A tryptophan, set in a loop between acidic residues and a pair of prolines, is the most distinctive residue of the site that a nanobody addresses here on Immunity protein 26 from Gammaproteobacteria. The target sequence may represent only one domain of that protein.

Target sequence: MKRVKFKIGDIVKVPVVDNLFVYGRILNDASIEIYNNVFDKLADVNELKGLGILFDCGIFSTAIKNGEWEIIGHIPFENEEDSWPKPKFIQDIINREKFCIYYKGERVQASKEEIINMDEQAMYKPEQLVERIKQSHLFE

Starting nanobody: EVQLVESGGGVVQPGGSLRLSCVASRIPVKRLVIAWYRQTPGNQRDWLATIITPYFALYADSVKGRFTVSRDNAKNTVYLQMNSLRPEDTALYYCRDYQTNYWGQGTLVTVSS

Predicted complex (target, then binder):
């Protein structure tokens, strides 16, 4: 099996259900951001530039590397800083009242109030990412 | 959802200092991750600094050592202290909340000889 190479800024087609799909953009730190719209036919990647982002998360690259999530274009980041996933929280496994903020490889102790509006740091398998998309407002 | 308003811009001589304010409303600032950007005419916005907690801030190389970002929870404000200003620091300065991707309207800084 030939492994597909990909880079930051690559746009991938993520099949969700039936003929419906979303687009994602590859980020730094083994991550992907998902555009806040659903599609039933291929769009010009330039149509994505005005869309908001539904969420970003860590992603195992298996579906990209095996070609299941097809690379269909490229949108570079104007600021390198914007190519990083948003800050995420990590909850201590032993002391569930302890939190850190993770960003760009750094961990810093944080209060519960400081993380209350953050997503939790996690790596998604492709099927888990698709399930999260299905549970979003895009498929209600 | 958050709203952000920048202020404190003005005209200053090279080598001077200014302190910009980013006042948040509707959400306590300690629940936000605030970054500062600047933009010159015809150019893209450049990232300058991000404050994640009072003890965790990141800076672009171009401003490291000259600019300091800080947070005052009681005033619901993030500050950008700009020292040793140079003509190339002339720009429209924005603050941004990373979580909502809300941008303020900007405050103009002019560094003129």
């Amino acid at each position: 099996m030939k492994r597909v190479k990909f880079k930051i800024g690559d746009i991938v087609k993520v099949p969700v259900v039936d003929n419906l799909f979303v687009y994602g953009r590859i980020l730094n730190d083994a991550s992907i951001e998902i555009y806040n719209n659903v599609f039933d036919k291929l769009a010009d990647v330039n149509e994505l530039k005005g869309l908001g982002i539904l969420f970003d998360c860590g992603i195992f690259s298996t579906a990209i590397k095996n070609g299941e999530w097809e690379i269909i274009g490229h949108i570079p980041f104007e600021n390198e800083e914007d190519s990083w996933p948003k800050p995420k929280f990590i909850q201590d496994i032993i002391n569930r009242e302890k939190f850190c903020i993770y960003y760009k490889g750094e961990r810093v102790q944080a209060s519960k109030e400081e993380i209350i509006n953050m997503d939790e740091q996690a790596m998604y398998k492709p099927e888990q990412l698709v399930e999260r998309i299905k549970q979003s407002h895009l498929f209600e | 959802e958050v709203q952000l308003v920048e202020s404190g811009g003005g005209v200053v001589q090279p080598g001077g200092s200014l302190r910009l304010s980013c006042v948040a409303s509707r959400i306590p600032v300690k629940r936000l991750v605030i970054a500062w950007y600047r933009q010159t005419p015809g150019n893209q916005r450049d990232w300058l600094a991000t404050i994640i907690t009072p003890y965790f801030a990141l800076y672009a190389d171009s401003v490291k050592g000259r600019f300091t970002v800080s947070r005052d929870n009681a005033k619901n404000t993030v500050y950008l202290q700009m020292n040793s200003l140079r003509p190339e620091d002339t720009a429209l300065y924005y603050c941004r909340d990373y979580q909502t991707n809300y941008w303020g309207q900007g405050t103009l800084v002019t560094v003129s000889s």

Every structure and outcome below comes from computer prediction, with nothing measured in the laboratory. Residues are numbered sequentially along each chain, not by an antibody scheme.

The tryptophan is the target's Trp84. Around it lie an acidic patch (Glu81, Asp82), a strand surface (Ile101, Tyr103, Val108) and a short helix (Glu113, Glu114, Ile116). In the starting model, the nanobody's CDR1 faces that helix, CDR2 covers the strands, and CDR3 and the framework meet the region around the acidic patch. Mutations always refer to the nanobody. Each variant is compared with the parent sequence, the best design so far, which stays in place unless a variant surpasses it.

## Variant 1: Y98N

Y98N is predicted to bind far worse. In CDR3, Tyr98 rests against the target's Pro87, a typical pairing of an aromatic ring with proline. The smaller Asn98 hydrogen-bonds to the target's Glu114 and Gln109 backbone, but in a different binding pose, so these bonds are not additions to the original interface.

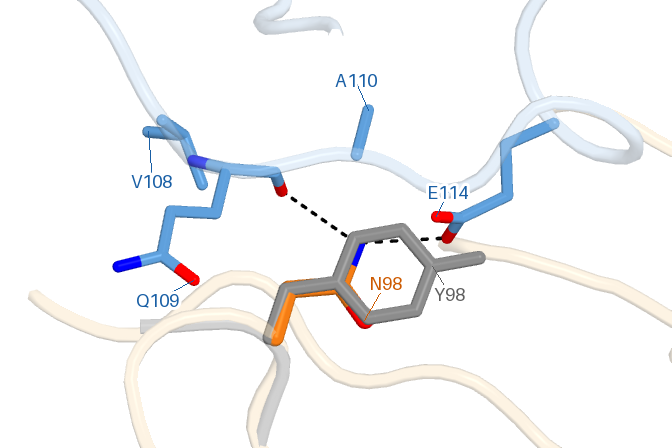
Y98N near target Gln109 and Glu114, with the old binder laid onto the new pose; the old side chain is gray, the new one orange and target residues blue. In every panel, a dashed line is a polar contact in that particular model; a bond that most other predictions lack is treated as absent in the text.

## Variant 2: P28N

The calculation strongly disfavors P28N. Pro28 of CDR1 only grazes the target's Glu113, yet the variant cannot be placed reliably. So small a contact does not explain the loss; proline's rigidity may help shape the loop.

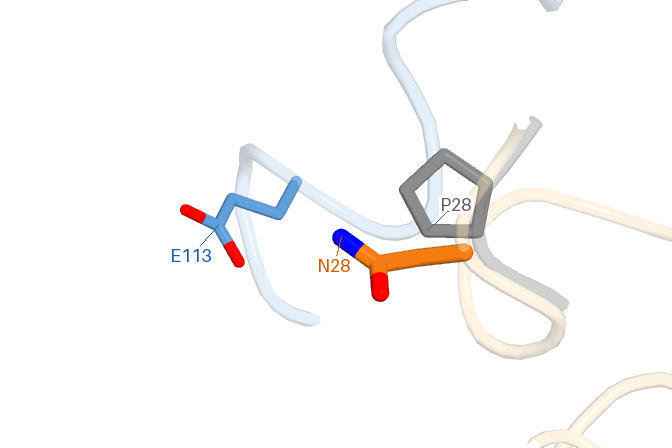
P28N beside target Glu113.

## Variant 3: R31H

R31H is expected to reduce affinity sharply. Arg31 in CDR1 lies against the target's Glu113 and Ile116 and forms a salt bridge with the glutamate. His31 still touches both and hydrogen-bonds to the Glu113 backbone, but the salt bridge is gone. Histidine is shorter and mostly uncharged, which suggests that reach and charge matter here.

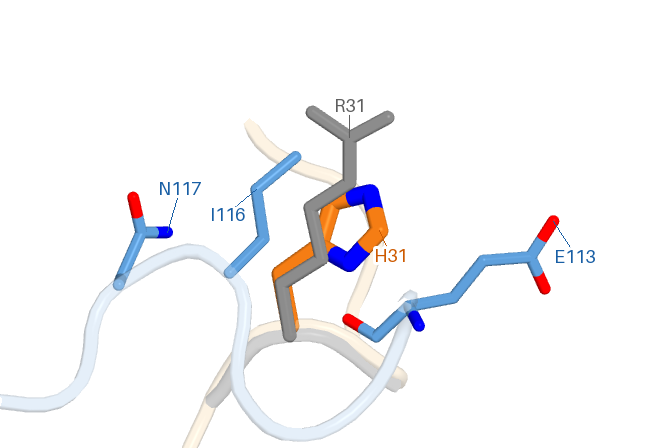
R31H with target Glu113, Ile116 and Asn117.

## Variant 4: I27F + P28S + R31K

I27F + P28S + R31K is predicted to bind much worse. The parent's Ile27 and Pro28 brush the target's Asn117 and Glu113, respectively, while Arg31 supplies a salt bridge. Lysine preserves the charge, but no dependable pose emerges, and the three CDR1 mutations cannot be judged separately.

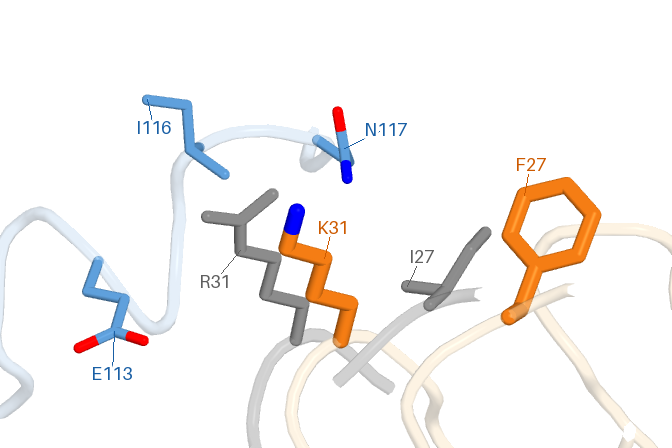
R31K and I27F with target Glu113, Ile116 and Asn117.

## Variant 5: V33G + T50S

V33G + T50S is heavily disfavored by the calculation. Val33 in CDR1 contacts the target's Pro87, and Thr50 in CDR2 skims its Glu81. Neither smaller replacement keeps a steady contact. The binder's Arg31 also loses its packing with Glu113, and Trp47 its backbone hydrogen bond to the target's Asn79, so trimming these side chains may loosen the wider fit.

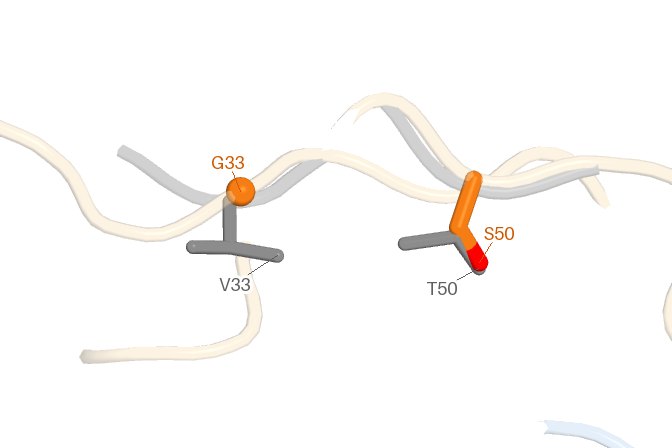
V33G + T50S, with the old binder laid onto the new pose and no target residue near enough to draw.

## Variant 6: R31Y + Q99R

R31Y + Q99R is expected to reduce affinity. Tyr31 keeps contact with the target's Ile116 but gives up Glu113. In CDR3, Arg99 stays against the target's Asn117 and bonds to its backbone, whereas Gln99 had a backbone hydrogen bond to the target's Lys86. The salt bridge from framework Arg71 to the target's Glu114 also disappears. Weaker charge pairing along the helix is a plausible cause.

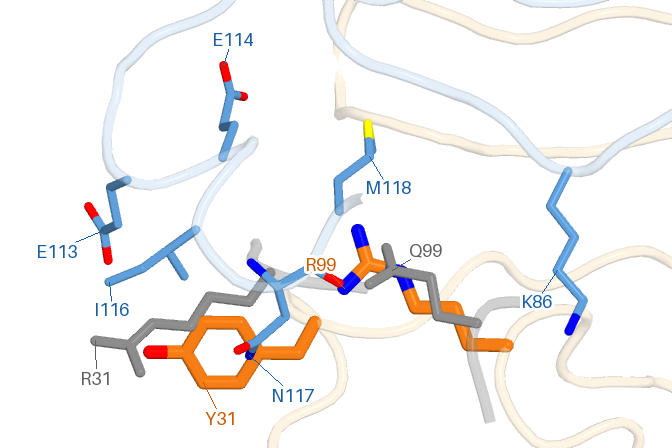
R31Y + Q99R with target Lys86, Glu113, Ile116 and Asn117.

## Variant 7: L58D + Q99N

L58D + Q99N is predicted to bind better and becomes the parent sequence. In CDR2, Leu58 lay against the target's Tyr103; Asp58 instead forms a salt bridge with its Lys104, at the price of sitting near the like-charged Glu81. Asn99 keeps the contact with the target's Asn117 but not the bond to Lys86. The binder's Thr50 and Thr53 gain strand contacts, while Val33 leaves the target's Pro87. The new ion pair may drive the gain, though this variant does not isolate it.

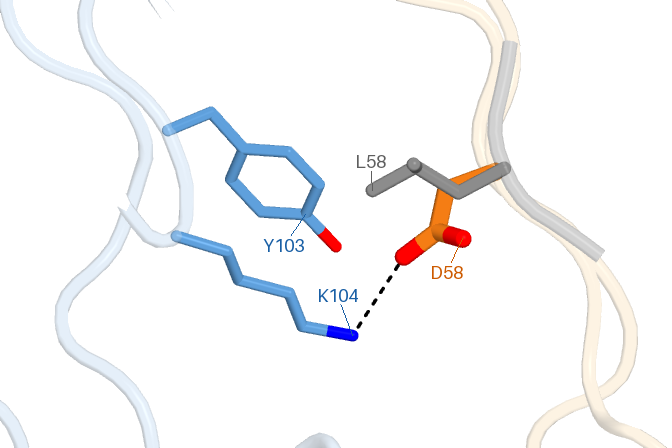
L58D with target Tyr103 and Lys104.

## Variant 8: R31Y + R96Y

The calculation strongly disfavors R31Y + R96Y. The parent's Arg31 pairs with the target's Glu113, and Arg96 in CDR3 with its Asp82. Tyrosine can make neither salt bridge, which may be why the model finds no trustworthy arrangement.

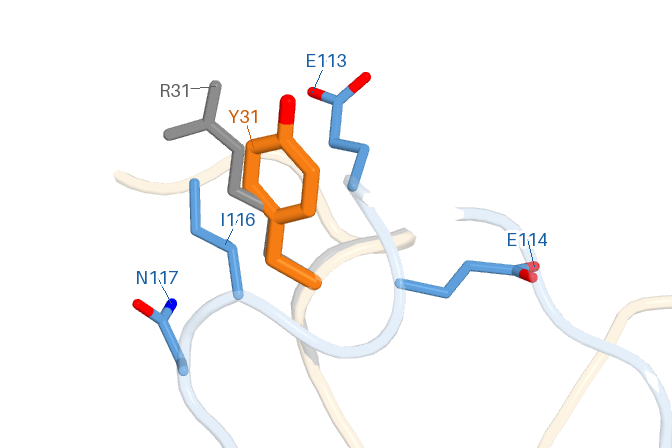
R31Y near target Glu113 and Ile116, with the variant laid onto the earlier design's pose.

## Variant 9: D58E + Y98D

D58E + Y98D is expected to reduce affinity greatly. The parent's Asp58 pairs with the target's Lys104, and its Tyr98 now hydrogen-bonds to Glu81 as well as touching Pro87. The variant's pose is uncertain. Asp98 would bring a negative charge to the acidic patch, but the longer Glu58 may also contribute.

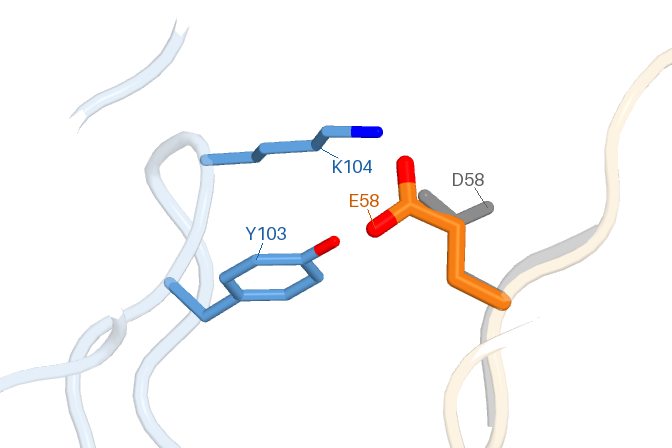
D58E near target Tyr103 and Lys104, with the variant laid onto the earlier design's pose.

## Variant 10: I52E + Y98L

I52E + Y98L is predicted to bind far worse. Ile52 of CDR2 covers the target's Ile101 and Tyr103, a largely nonpolar surface ill suited to glutamate. Leucine, meanwhile, cannot reproduce the hydrogen bond from Tyr98 to the target's Glu81. With no reliable pose, either mutation could be responsible.

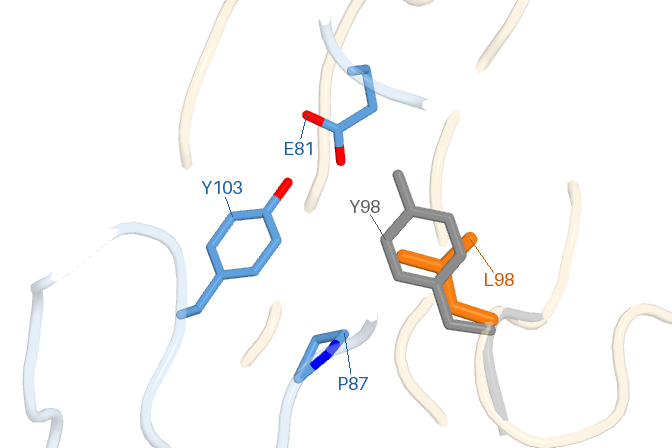
Y98L near target Glu81, Pro87 and Tyr103, with the variant laid onto the earlier design's pose.

## Variant 11: Y98R

Y98R leaves predicted affinity about unchanged and is not carried forward. Arg98 trades the tyrosine's contacts for a salt bridge with the target's Glu81 and a hydrogen bond to the Trp84 backbone. The binder's Val33 returns to the target's Pro87, while Thr50 and Thr53 lose their strand contacts. Gains and losses appear to balance.

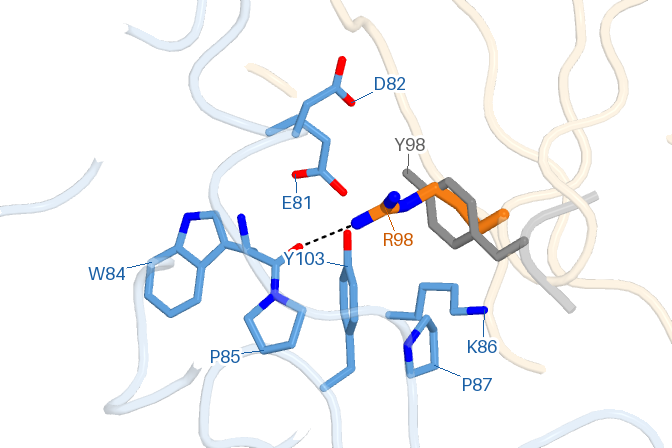
Y98R with target Glu81, Asp82, Trp84 and Pro87.

## Variant 12: P54K + Y98R + N99Y

P54K + Y98R + N99Y is disfavored by the calculation. Pro54 in CDR2 lightly touches the target's Glu114, but Lys54 finds no steady partner. Arg98 engages the target's Asp82 and Trp84 backbone, and Tyr99 lies against its Lys86 and Pro87, leaving Asn117. Since Y98R alone is neutral in this parent, the other two mutations, or the combination, probably account for the decline.

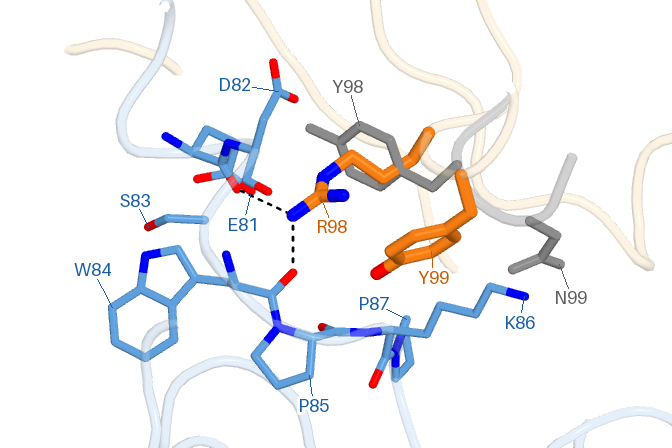
Y98R and N99Y among target Asp82, Trp84, Lys86 and Pro87, with the old binder laid onto the new pose.

## Variant 13: D58Q

D58Q is predicted to bind much worse. Neutral Gln58 rests against the target's Tyr103, as leucine did, and the salt bridge to Lys104 is lost, along with the strand contacts of the binder's Thr50 and Thr53. This single mutation supports the value of Asp58, whose attraction to the lysine seems to outweigh repulsion from the target's Glu81.

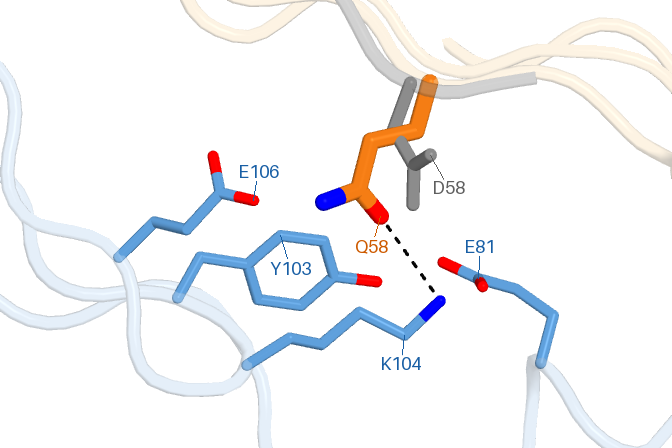
D58Q with target Glu81, Tyr103 and Lys104.

## Variant 14: K30I + Y55T + N99L

K30I + Y55T + N99L is expected to enhance affinity and becomes the parent sequence. In CDR1, Ile30 gives up the lysine's salt bridge with the target's Glu113 but lies against both Glu113 and Glu114. Thr55 in CDR2 just reaches the target's Val108, where tyrosine had no steady contact. Leu99 touches the target's Met118 as well as Asn117. The framework gains hydrogen bonds to the target's Glu78 and Asn79, and Val33 replaces Tyr98 against its Pro87. Added nonpolar contact may help, but the credit belongs to the set.

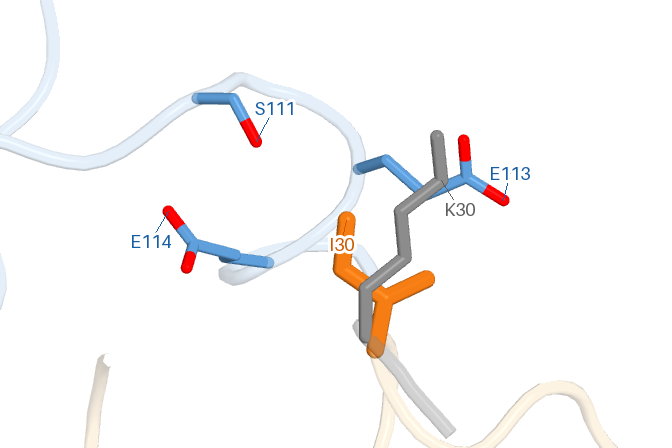
K30I with target Ser111, Glu113 and Glu114.

## Variant 15: P28T + T50Y + R96Y

P28T + T50Y + R96Y is strongly disfavored by the calculation. The pose shifts: Thr28 has no steady contact, Tyr50 meets the target's Phe60, and Tyr96 grazes its Tyr102. The salt bridges from Arg96 to the target's Asp82 and from Arg31 to its Glu113 both vanish, and the new aromatic contacts apparently cannot compensate.

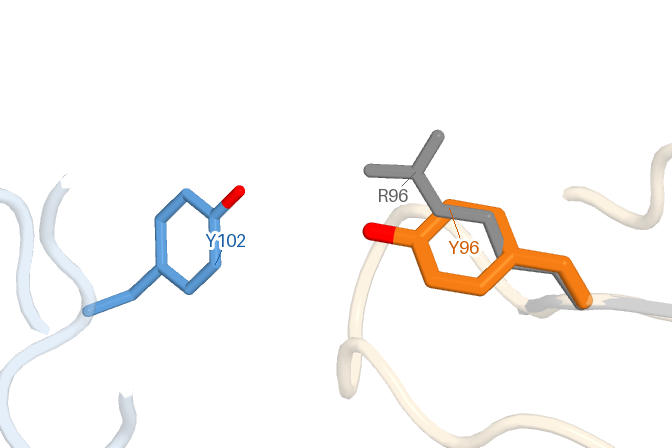
R96Y near target Tyr102, with the old binder laid onto the new pose.

## Variant 16: I52Y + R96Q

I52Y + R96Q is predicted to bind far worse. Tyrosine may be too bulky where Ile52 fits against the target's Ile101 and Tyr103, and glutamine lacks the charge with which Arg96 engages its Asp82. The model settles on no reliable pose, so both explanations remain tentative.

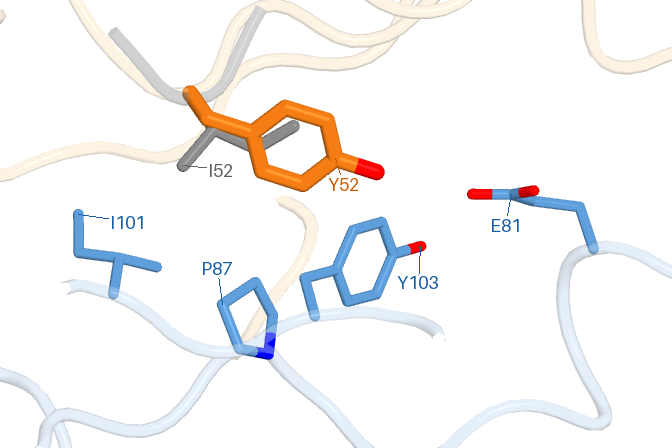
I52Y near target Ile101 and Tyr103, with the variant laid onto the earlier design's pose.

## Variant 17: I52K + L99N

A large drop in affinity is expected for I52K + L99N. Lys52 retains contact with the target's Tyr103 but loses Ile101. Asn99 only brushes the target's Lys86 and Asn117, no longer reaching Met118. Framework bonds to the target's Glu78 and Asn79 also disappear. Both mutations put polar groups where nonpolar side chains seem better suited.

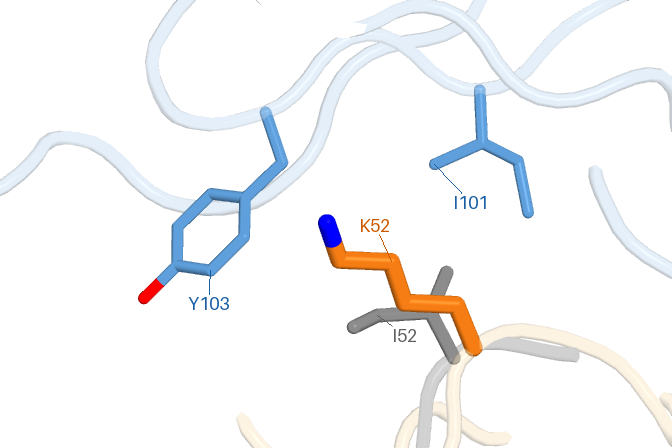
I52K with target Ile101 and Tyr103.

## Variant 18: Y98R

Y98R, made in the current parent, is predicted to bind better and is kept. Arg98 exchanges the tyrosine's contacts with the target's Glu81 for a hydrogen bond to the Trp84 backbone, and Leu99 gains a backbone hydrogen bond to the target's Lys86. The same mutation was neutral in variant 11, so its value depends on context. Here Tyr98 has already lost its contact with the target's Pro87, which may make it cheaper to replace.

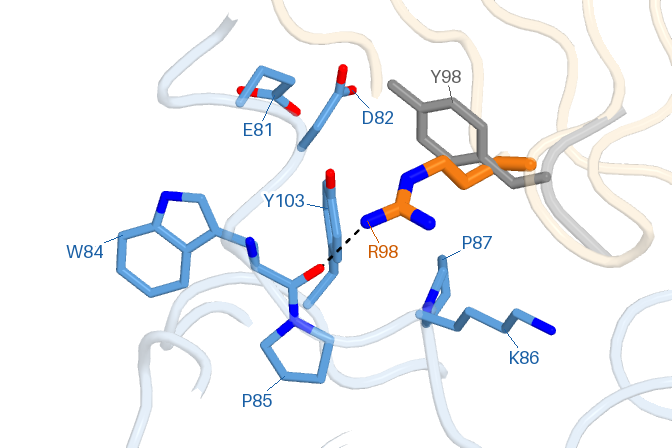
Y98R with target Glu81, Trp84, Lys86 and Pro87.

## What the target wants

The best design is variant 18, which differs from the start by K30I + Y55T + L58D + Y98R + Q99L. It is predicted to bind far better than the starting nanobody, with a confidently modelled interface.

Final sequence: EVQLVESGGGVVQPGGSLRLSCVASRIPVIRLVIAWYRQTPGNQRDWLATIITPTFADYADSVKGRFTVSRDNAKNTVYLQMNSLRPEDTALYYCRDRLTNYWGQGTLVTVSS

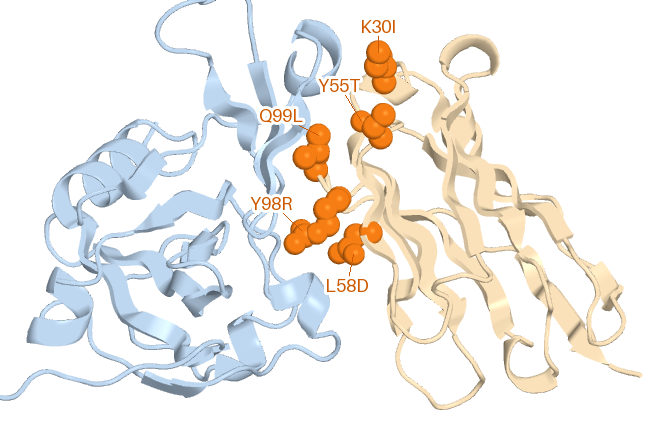
The whole final complex, with the target pale blue, the binder pale orange and side chains that differ from the start as orange spheres.

The predictions favor charges matched to specific partners: the binder's Arg31 with the target's Glu113, Asp58 with Lys104, and Arg96 with Asp82. Single mutations support the first two, while Arg96 is only changed alongside other residues. At binder position 98, arginine is favored in the final context, probably because it is long enough to donate a hydrogen bond to the target's Trp84 backbone.

Between these polar contacts, the favored designs carry nonpolar side chains: the binder's Ile52 and Phe56 over the target's Tyr103 and its strand neighbors, Val33 at Pro87, Leu99 at Asn117 and Met118, and Ile30 along the helix. The framework's Tyr37, Gln44, Arg45, Trp47 and Arg71 also contribute contacts, though none is tested by mutation.

The calculations argue against replacing the binder's Pro28, removing the charge at 31, 58 or 96, or putting asparagine at 98. On the weaker evidence of combined mutations, they also disfavor charged or bulky residues at 52, aspartate or leucine at 98, and shrinking Val33 and Thr50 together.